The target was a WYL domain-containing protein, or one domain of it, with the sequence: MTPDTGAIVCRAIRERRLLVVGYGGAQRVVQPYVYGDDHSGDRLLSAYQLRGDSASGTSQGWKTFRMDRVESVVISDELFHGARSDFQRDDGVFLRIVCRLGD

The starting binder was a nanobody with the sequence: DVQLVESGGGLVQAGGSLRLSCAASGFTLSDYSMYWGRQAPGKGREWVSGILKDSGYTAYASSVKGRFTISRDNAKNTLYLQMNNLKPEDTALYYCARPKGPYSYGPKDYYWGQGTQVTVSS

A model of the two together, with the target as the first chain:
Amino acid sequence: MTPDTGAIVCRAIRERRLLVVGYGGAQRVVQPYVYGDDHSGDRLLSAYQLRGDSASGTSQGWKTFRMDRVESVVISDELFHGARSDFQRDDGVFLRIVCRLGD
Amino acid sequence: DVQLVESGGGLVQAGGSLRLSCAASGFTLSDYSMYWGRQAPGKGREWVSGILKDSGYTAYASSVKGRFTISRDNAKNTLYLQMNNLKPEDTALYYCARPKGPYSYGPKDYYWGQGTQVTVSS
């Protein structure tokens, strides 16, 4: 994780852009939703993964990334509207929100 | 009309190499992020690699990282996938893809070519 990681993540959330996330030795393409701290003080990114590696053959779904395990973030030119029907703005995971879709 | 035509597939022994080409027409390749996907028999289509238009950043699925290289030649309007150290697991129909518009949610939001077959024998 680099010093500018939070700025890149929050820019992607603010601009509703896809984010390429290096995590666990694989690169994932996600729609970023919430960036902040959990109740244990861990920095997290809550995002919907559109594509990336999967042993099961599908890789889509909600993911929570521990930012201390993130290897890279790169902002994409591809967009999303947000407002997925299953998005929970206040799901209790975050104690402190740094940036969130729609704020 | 947007067209994507893949070529360069074939039969190769494990450990061998192939270079796939994707000739683009109806648009300027450098104006879009571009992707390679593949579909093995009996499996769904999986993402292999991408190259972002603005940054030129290249990204790979972990199964191919270090062995495959995505690139483009804007003068030829052509996307490439260099595939080295091929494995039987790489056997698939390979497709290139371009986003249809600025919003991307799933495979229906992309133009796909007809594909080129890669078969890796052990």

The site combined target strand residues, including Val20, Gln27 and Arg51, with a loop running from Ser76 to Gly82. The binder's second complementarity-determining region (CDR2) lay mainly against the strands, its CDR3 followed the loop from Glu78 to His81, and its CDR1 reached Arg51, Asp77 and Glu78. Residues are numbered sequentially along each chain rather than by an antibody scheme. All structures and binding effects described here were computed, not measured.

Each round made replacements in the best design so far, called the incumbent. Round 1 introduced Y35H, A59I and Y103W into the starting nanobody. Tyr35 in CDR1 had hydrogen-bonded to the target's Arg51 and Glu78, Ala59 in CDR2 had rested against its Gln27, and Tyr103 in CDR3 had covered its Leu79, Phe80 and His81. The combination was predicted to be beneficial and became the incumbent. His35 kept only the bond to Glu78, Ile59 extended its reach to target Val20 and Val29, and Trp103 covered the same residues as tyrosine. Larger nonpolar side chains may have buried more surface, although no single replacement could be credited.

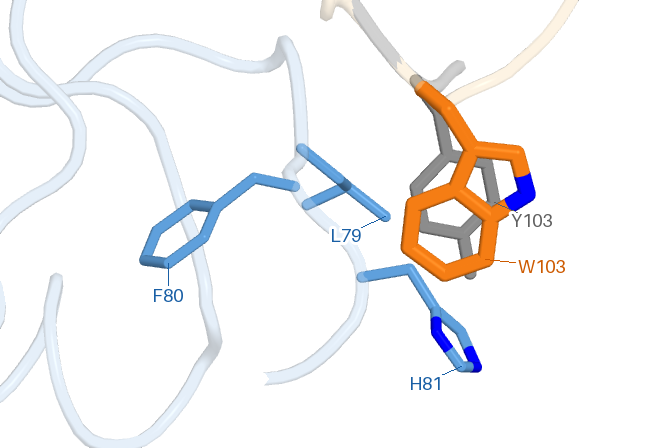
Y103W is shown beside target Leu79, Phe80 and His81, with the old side chain in gray, the new one in orange and target residues in blue. Only one of the repeated predictions is pictured each time, with dashes for its possible hydrogen bonds; only those that persist from model to model count as bonds in the text.

Round 2 tested Y105W alone. This CDR3 tyrosine had lain against target Phe80 and His81 and hydrogen-bonded to the His81 backbone. The replacement was expected to hurt and was discarded. Tryptophan still touched His81 but lost both the hydrogen bond and Phe80, suggesting that tyrosine's shape and hydroxyl mattered more here than ring area.

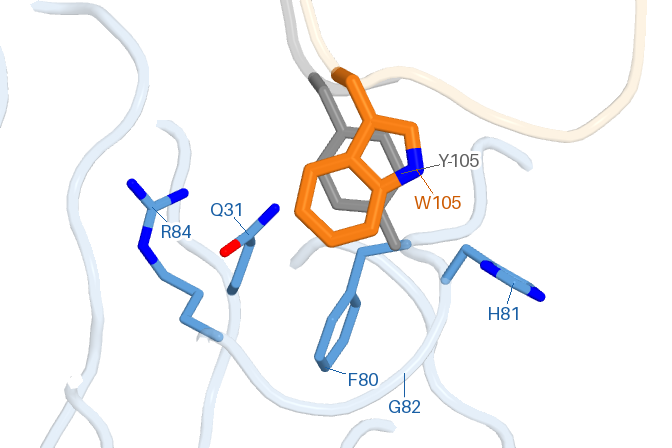
Y105W is shown with target Gln31, Phe80 and His81.

Round 3 combined P102Y, S104M and Y105L in CDR3. Pro102 and Ser104 had formed main-chain hydrogen bonds with the backbone of target Leu79, Ser104 had also bonded to target Glu78, and Tyr105 had engaged the Phe80 and His81 beyond. The set was computed to be strongly unfavorable and was dropped. The variant could not be placed reliably on the target, so its contacts were unknown. Disturbed backbone pairing between the loops was one possible cause.

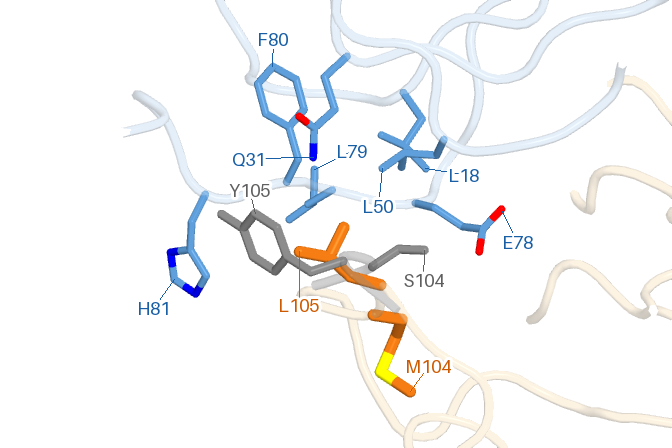
S104M and Y105L appear beside the target segment from Glu78 to His81.

In round 4 the replacements were H35Y, W103D and Y105G. His35 had bonded to target Glu78, while Trp103 and Tyr105 had shared the target's Phe80 and His81. The result was predicted to be severely deleterious, and the incumbent stood. No dependable binding geometry emerged. Stripping both aromatic rings from this part of CDR3 plausibly removed much of its packing surface, and the effect at position 35 could not be separated.

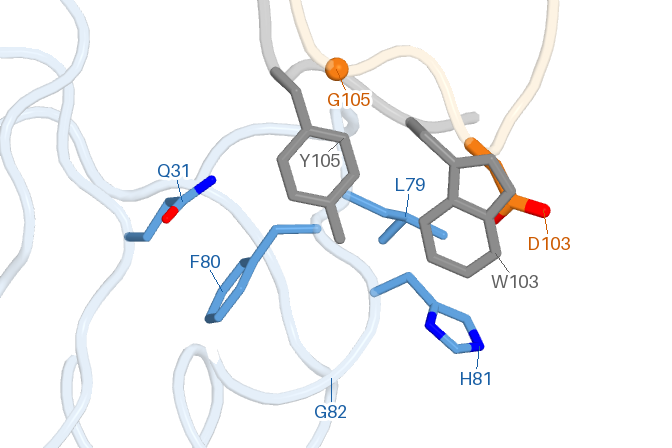
Y105G and W103D are overlaid on the incumbent's pose near target Leu79, Phe80 and His81.

Round 5 made the single CDR2 replacement Y57Q. Tyr57 had hydrogen-bonded to target Gln27 and leaned on target Val74. Glutamine was expected to hurt greatly and was not kept. The model gave no trustworthy arrangement of the chains. Glutamine can form hydrogen bonds, but it probably could not match the reach and flat nonpolar face that tyrosine offered the strands.

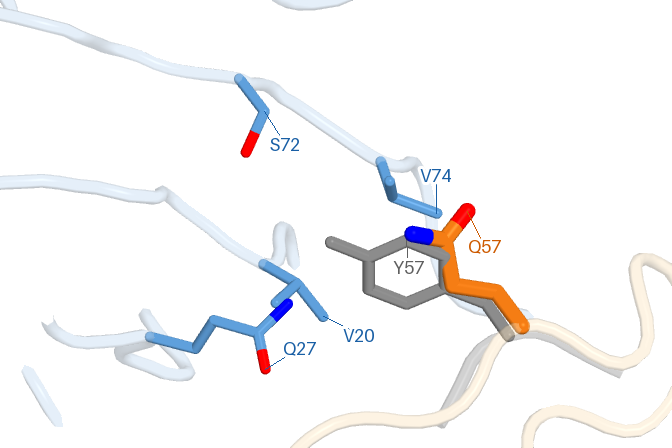
Y57Q is shown among target Val20, Gln27, Ser72 and Val74.

Round 6 brought together S33N, P102G and W103D. Ser33 in CDR1 had bonded to target Asp77 and touched the adjacent Glu78, while Pro102 and Trp103 had both contacted target Leu79. Computed to be highly unfavorable, the variant was set aside. Its position on the target was unresolved. Glycine may have loosened CDR3 while aspartate removed a broad ring, but the blame could not be apportioned.

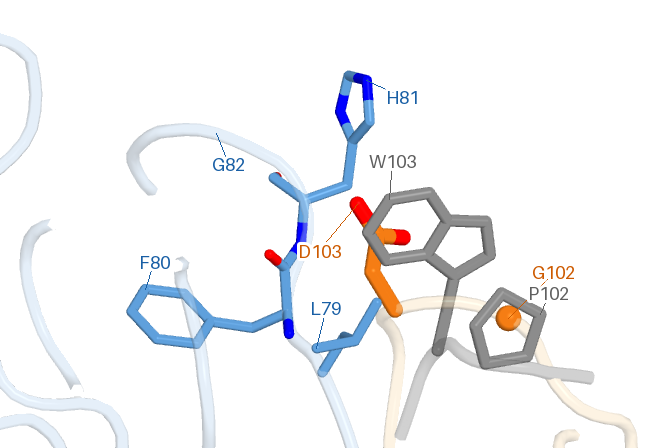
W103D and P102G are superimposed on the incumbent's pose beside target Leu79 to Gly82.

Round 7 changed CDR3 with P102I, S104G and Y110F. Pro102 and Ser104 had paired with the backbone of target Leu79, and Tyr110 had hydrogen-bonded to target Arg51 and Glu78. A strongly deleterious effect was predicted, leaving the incumbent in place. There was no credible complex to inspect. The replacements at 104 and 110 each deleted a hydroxyl near Glu78, which may have left that carboxylate short of partners.

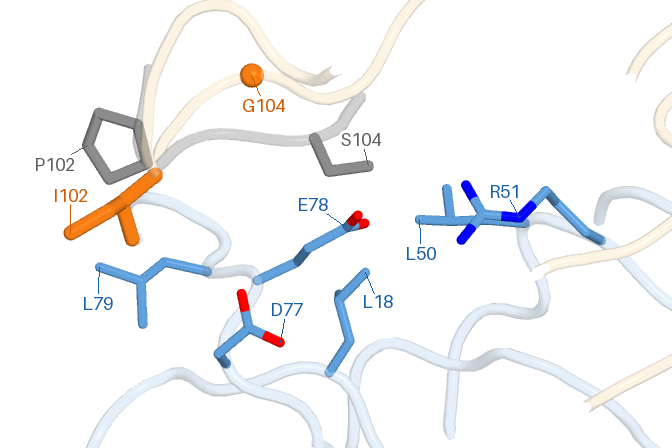
S104G and P102I are mapped onto the incumbent's pose near target Asp77, Glu78 and Leu79.

Round 8 applied T58L, I59T and Y110Q. The Thr58 backbone had bonded to target Gln27, Ile59 had sat against target Val20, Gln27 and Val29, and Tyr110 had engaged target Arg51 and Glu78. Together the replacements were expected to hurt badly, and none was retained. The binding mode was uncertain. A smaller, more polar residue facing the valines and a shorter one facing the charged pair could each have contributed.

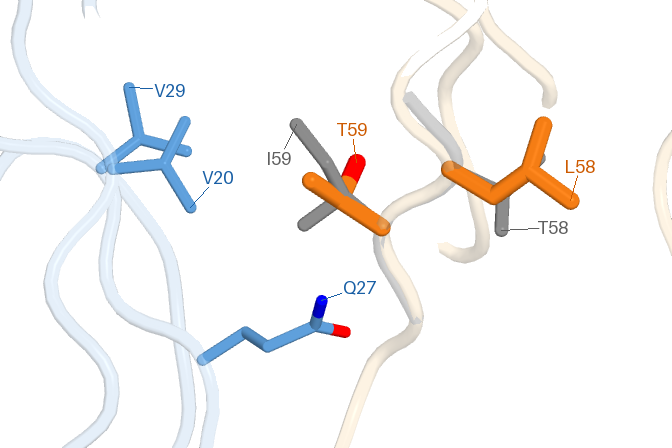
I59T and T58L are overlaid on the incumbent's pose with target Val20, Gln27 and Val29.

Round 9 examined I59L, W103S and S104L. Ile59 had faced the target strands around Val20, Trp103 had covered target Leu79 to His81, and Ser104 had bonded to target Glu78 and Leu79. This variant was computed to be very unfavorable and was rejected. Its contacts could not be assigned with confidence. Losing the ring at 103 or the small polar side chain at 104 seemed a likelier cause than exchanging isomers at 59, though the round could not establish that.

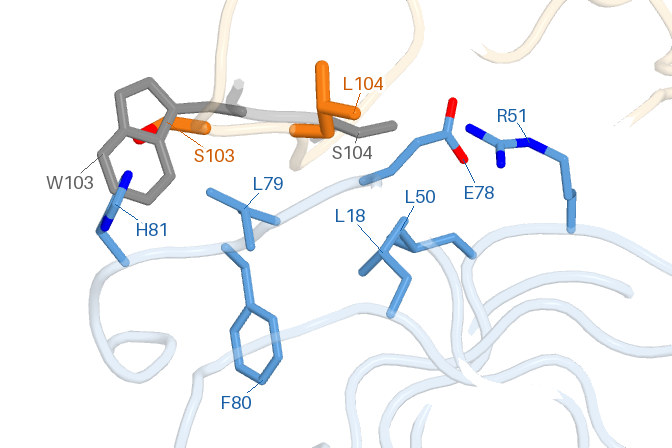
S104L and W103S are shown with target Leu18, Leu50 and Glu78 to His81.

Round 10 comprised S33T, S104Q and Y105N. The original residues had hydrogen-bonded, respectively, to the target's Asp77, Glu78 and His81 backbone. The trio was predicted to be highly deleterious, so the incumbent remained. The nanobody found no well-defined placement. All the new side chains were polar, which suggested that hydrogen-bonding groups were insufficient without suitable length and shape.

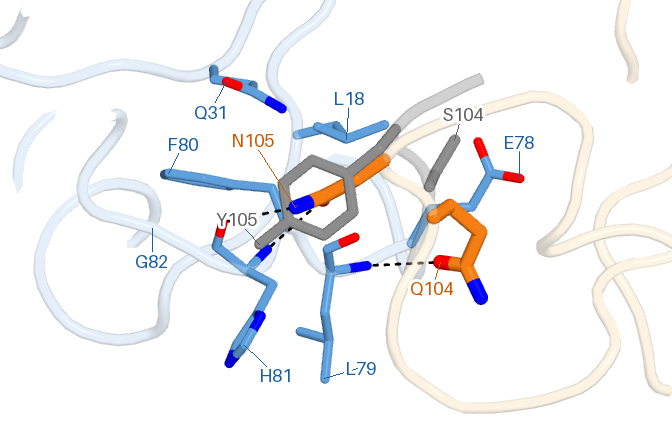
S104Q and Y105N appear near target Gln31 and Glu78 to Gly82.

Round 11 introduced D54E and T58S in CDR2 and P102T in CDR3. Asp54 had only grazed target Asp77, Thr58 had bonded through its backbone to target Gln27, and Pro102 had paired with and rested on target Leu79. The combination was expected to hurt severely and was not adopted. Yet Glu54 gained a salt bridge to target Arg17 and closer contact with Asp77, while Ser58 and Thr102 preserved the earlier interactions. The contacts did not explain the result, although loss of proline's rigidity was a possibility.

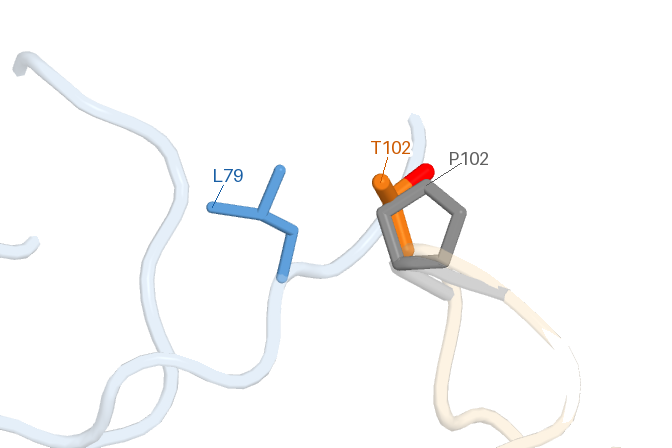
P102T is shown next to target Leu79.

Round 12 tested Y110H by itself, replacing the tyrosine that had bonded to target Arg51 and Glu78. Histidine was computed to be strongly unfavorable and was discarded. No reliable model of the complex resulted. Although aromatic and polar, histidine probably could not put a bonding group where the longer tyrosine had held its hydroxyl.

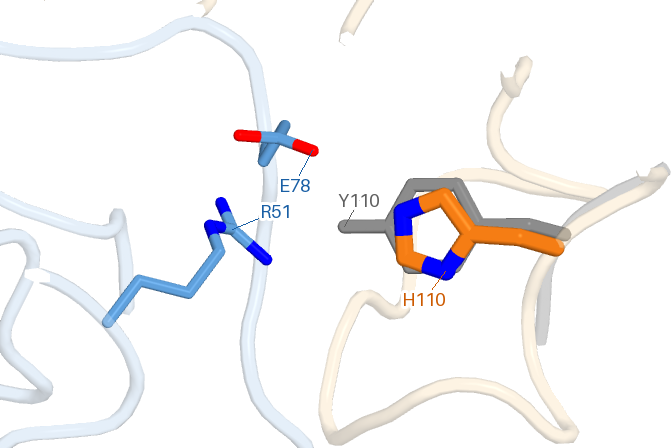
Y110H is shown with target Arg51 and Glu78.

Round 13 made only S104Y. The serine had sat close against target Glu78, bonding to it and to the neighboring Leu79 backbone. The predicted effect was severely deleterious, and serine was kept. The variant's orientation remained in doubt. A bulky ring may not have fitted where the backbones approached so closely. Since the glycine variant had also fared poorly, albeit with other replacements, the position probably favored a hydroxyl as well as small size.

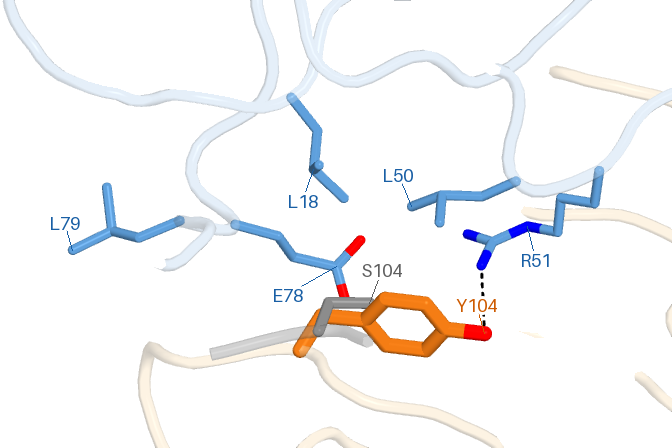
S104Y appears among target Leu18, Leu50, Arg51, Glu78 and Leu79.

Round 14 isolated W103D, at the residue that had spread across target Leu79, Phe80 and His81. On its own it was expected to hurt greatly, and the incumbent was unchanged. No convincing interface was obtained. Aspartate offers little nonpolar surface and is costly to remove from water, so it was probably a poor match for this largely hydrophobic patch. This replacement could have sufficed to explain rounds 4 and 6.

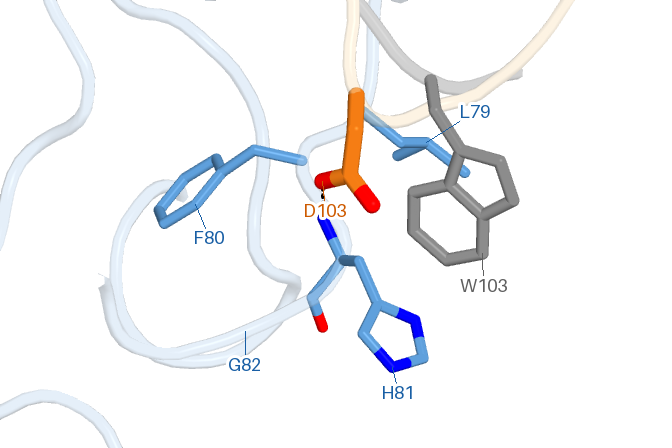
W103D is shown against target Leu79, Phe80, His81 and Gly82.

Round 15 tested Y110F alone, removing just the hydroxyl through which Tyr110 had bonded to target Arg51 and Glu78. The replacement was computed to be highly unfavorable and was dropped. Phe110 made only glancing contact with either residue. Elsewhere, binder Pro99 and Ser62 lost their packing against target Glu78 and Asp53, respectively, while binder Trp47 gained contact with target Gly52. The ring at 110 apparently served mainly to deliver a hydroxyl to the charged pair.

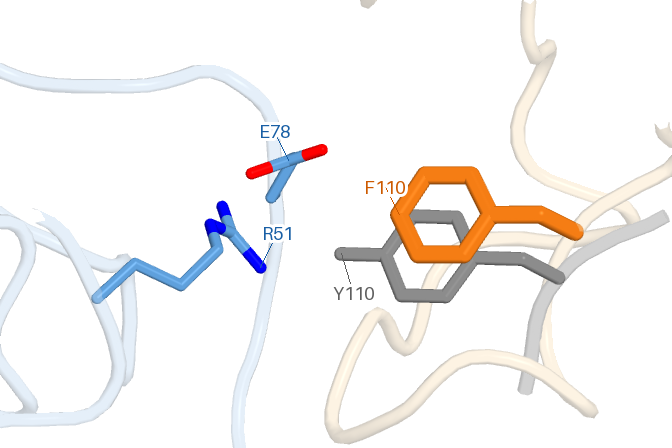
Y110F appears beside target Arg51 and Glu78.

Round 16 made the reversion H35Y in CDR1, where histidine had bonded to target Glu78. It was predicted to be beneficial, and the variant became the incumbent, carrying Ile59 and Trp103 forward. Tyr35 bonded to target Arg51 as well as Glu78 and lay against the latter. Binder Tyr57 gained contact with target Val20, while binder Ser33 and Ile59 drew away from target Glu78 and Val29, respectively. Tyrosine's long reach and its hydroxyl, both a donor and an acceptor, probably suited the charged pair. The gain in round 1 had therefore likely come despite Y35H.

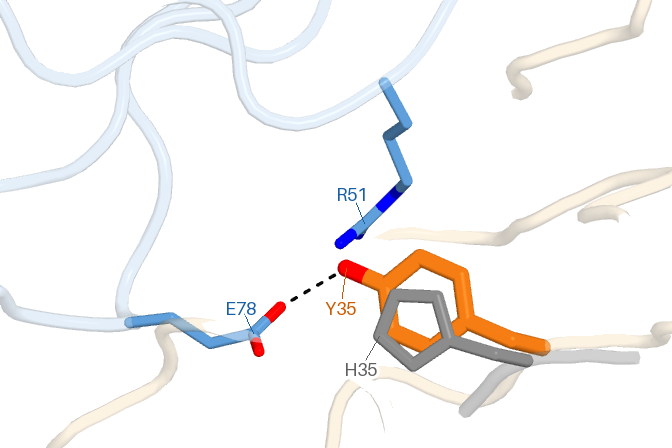
H35Y is shown with target Arg51 and Glu78.

Round 17 placed T58P in CDR2, where threonine had bonded to target Gln27 through its main chain. The replacement was predicted to be essentially neutral, so the incumbent kept Thr58. Proline preserved that bond, although binder Tyr57 lost contact with target Val20. An interaction made by the backbone presumably depended little on this side chain.

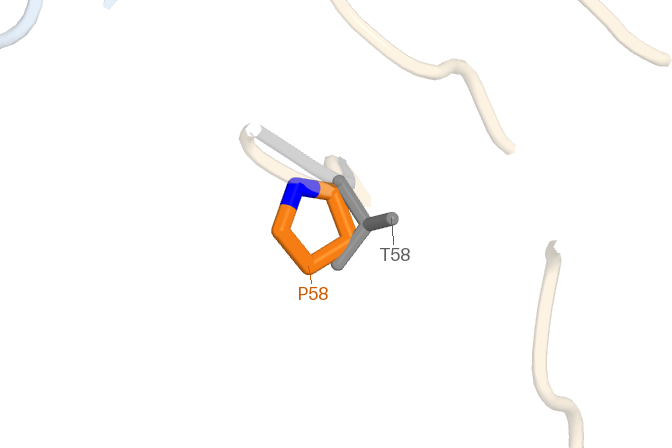
T58P is shown with no target residue near enough to be drawn.

Round 18 combined L52T and S55G in CDR2 with W103E. Leu52 had rested on target Ser76, Ser55 had lightly brushed target Val74, and Trp103 had covered target Leu79 to His81. The set was expected to hurt badly and was rejected. The chains took up no dependable arrangement. By analogy with aspartate, glutamate at 103 was a likely cause, but the CDR2 replacements could not be cleared.

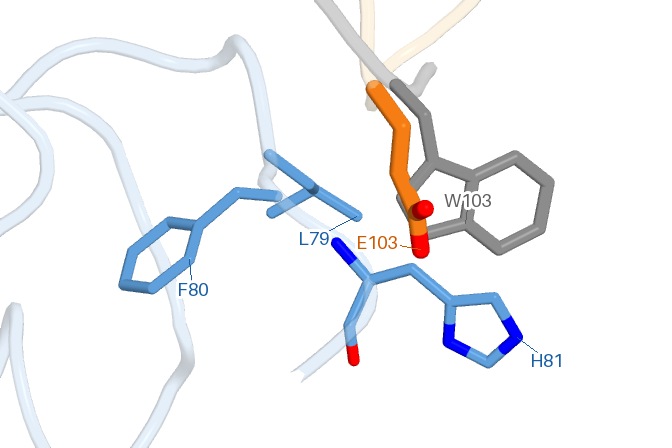
W103E is superimposed on the incumbent's pose beside target Leu79, Phe80 and His81.

Round 19 applied L52F, Y105T and Y110R. Leu52 had contacted target Ser76, Tyr105 had lain against target Gln31, Phe80 and His81, and Tyr110 had bonded to target Arg51 and Glu78. The outcome was computed to be strongly unfavorable, and the incumbent was retained. The new interface could not be defined. Threonine may have been too short to fill the place of Tyr105, and arginine may have been repelled by Arg51.

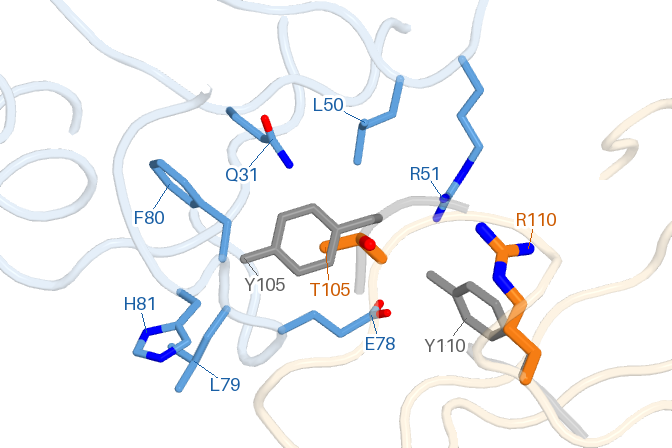
Y105T and Y110R are overlaid on the incumbent's pose near target Gln31, Arg51, Glu78, Phe80 and His81.

The best design overall was the incumbent from round 16: DVQLVESGGGLVQAGGSLRLSCAASGFTLSDYSMYWGRQAPGKGREWVSGILKDSGYTIYASSVKGRFTISRDNAKNTLYLQMNNLKPEDTALYYCARPKGPWSYGPKDYYWGQGTQVTVSS

It differed from the starting nanobody only by A59I and Y103W. This pair was predicted to be strongly beneficial, though neither replacement was tested alone, and the interface was modelled with moderate confidence.

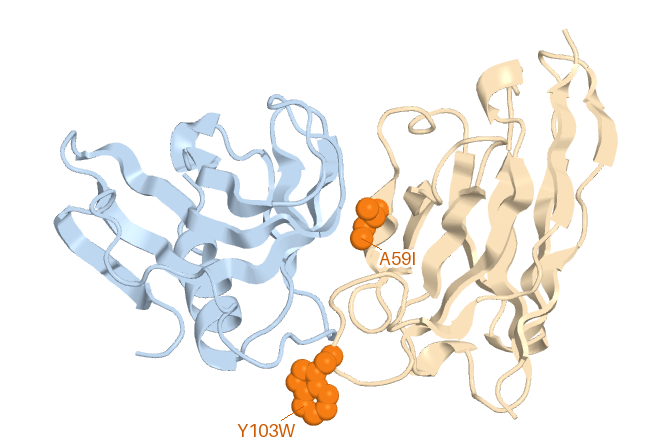
The final complex is shown with the target in pale blue, the binder in pale orange and the side chains introduced by A59I and Y103W as orange spheres.

The predictions favored a binder that met the target's Arg51 and Glu78 with well-placed hydroxyls: tyrosines at binder positions 35 and 110 reaching both residues, and a small serine at 104 beside Glu78. Along the target loop from Leu79 to His81, they favored backbone pairing through binder Pro102 and Ser104, a broad aromatic residue such as tryptophan at 103, and tyrosine at 105. Against the target strands around Val20 and Gln27, they favored tyrosine at 57 and, in company with Trp103, isoleucine at 59, while position 58 tolerated proline.

Single replacements argued against aspartate at 103, a bulky ring at 104, tryptophan at 105, glutamine at 57, histidine at 35, and histidine or phenylalanine at 110. The case for keeping Pro102 rested only on combined replacements. Overall, the computed preference was for more nonpolar surface over the target's hydrophobic patches, with the hydrogen bonds around its Arg51 and Glu78 left intact.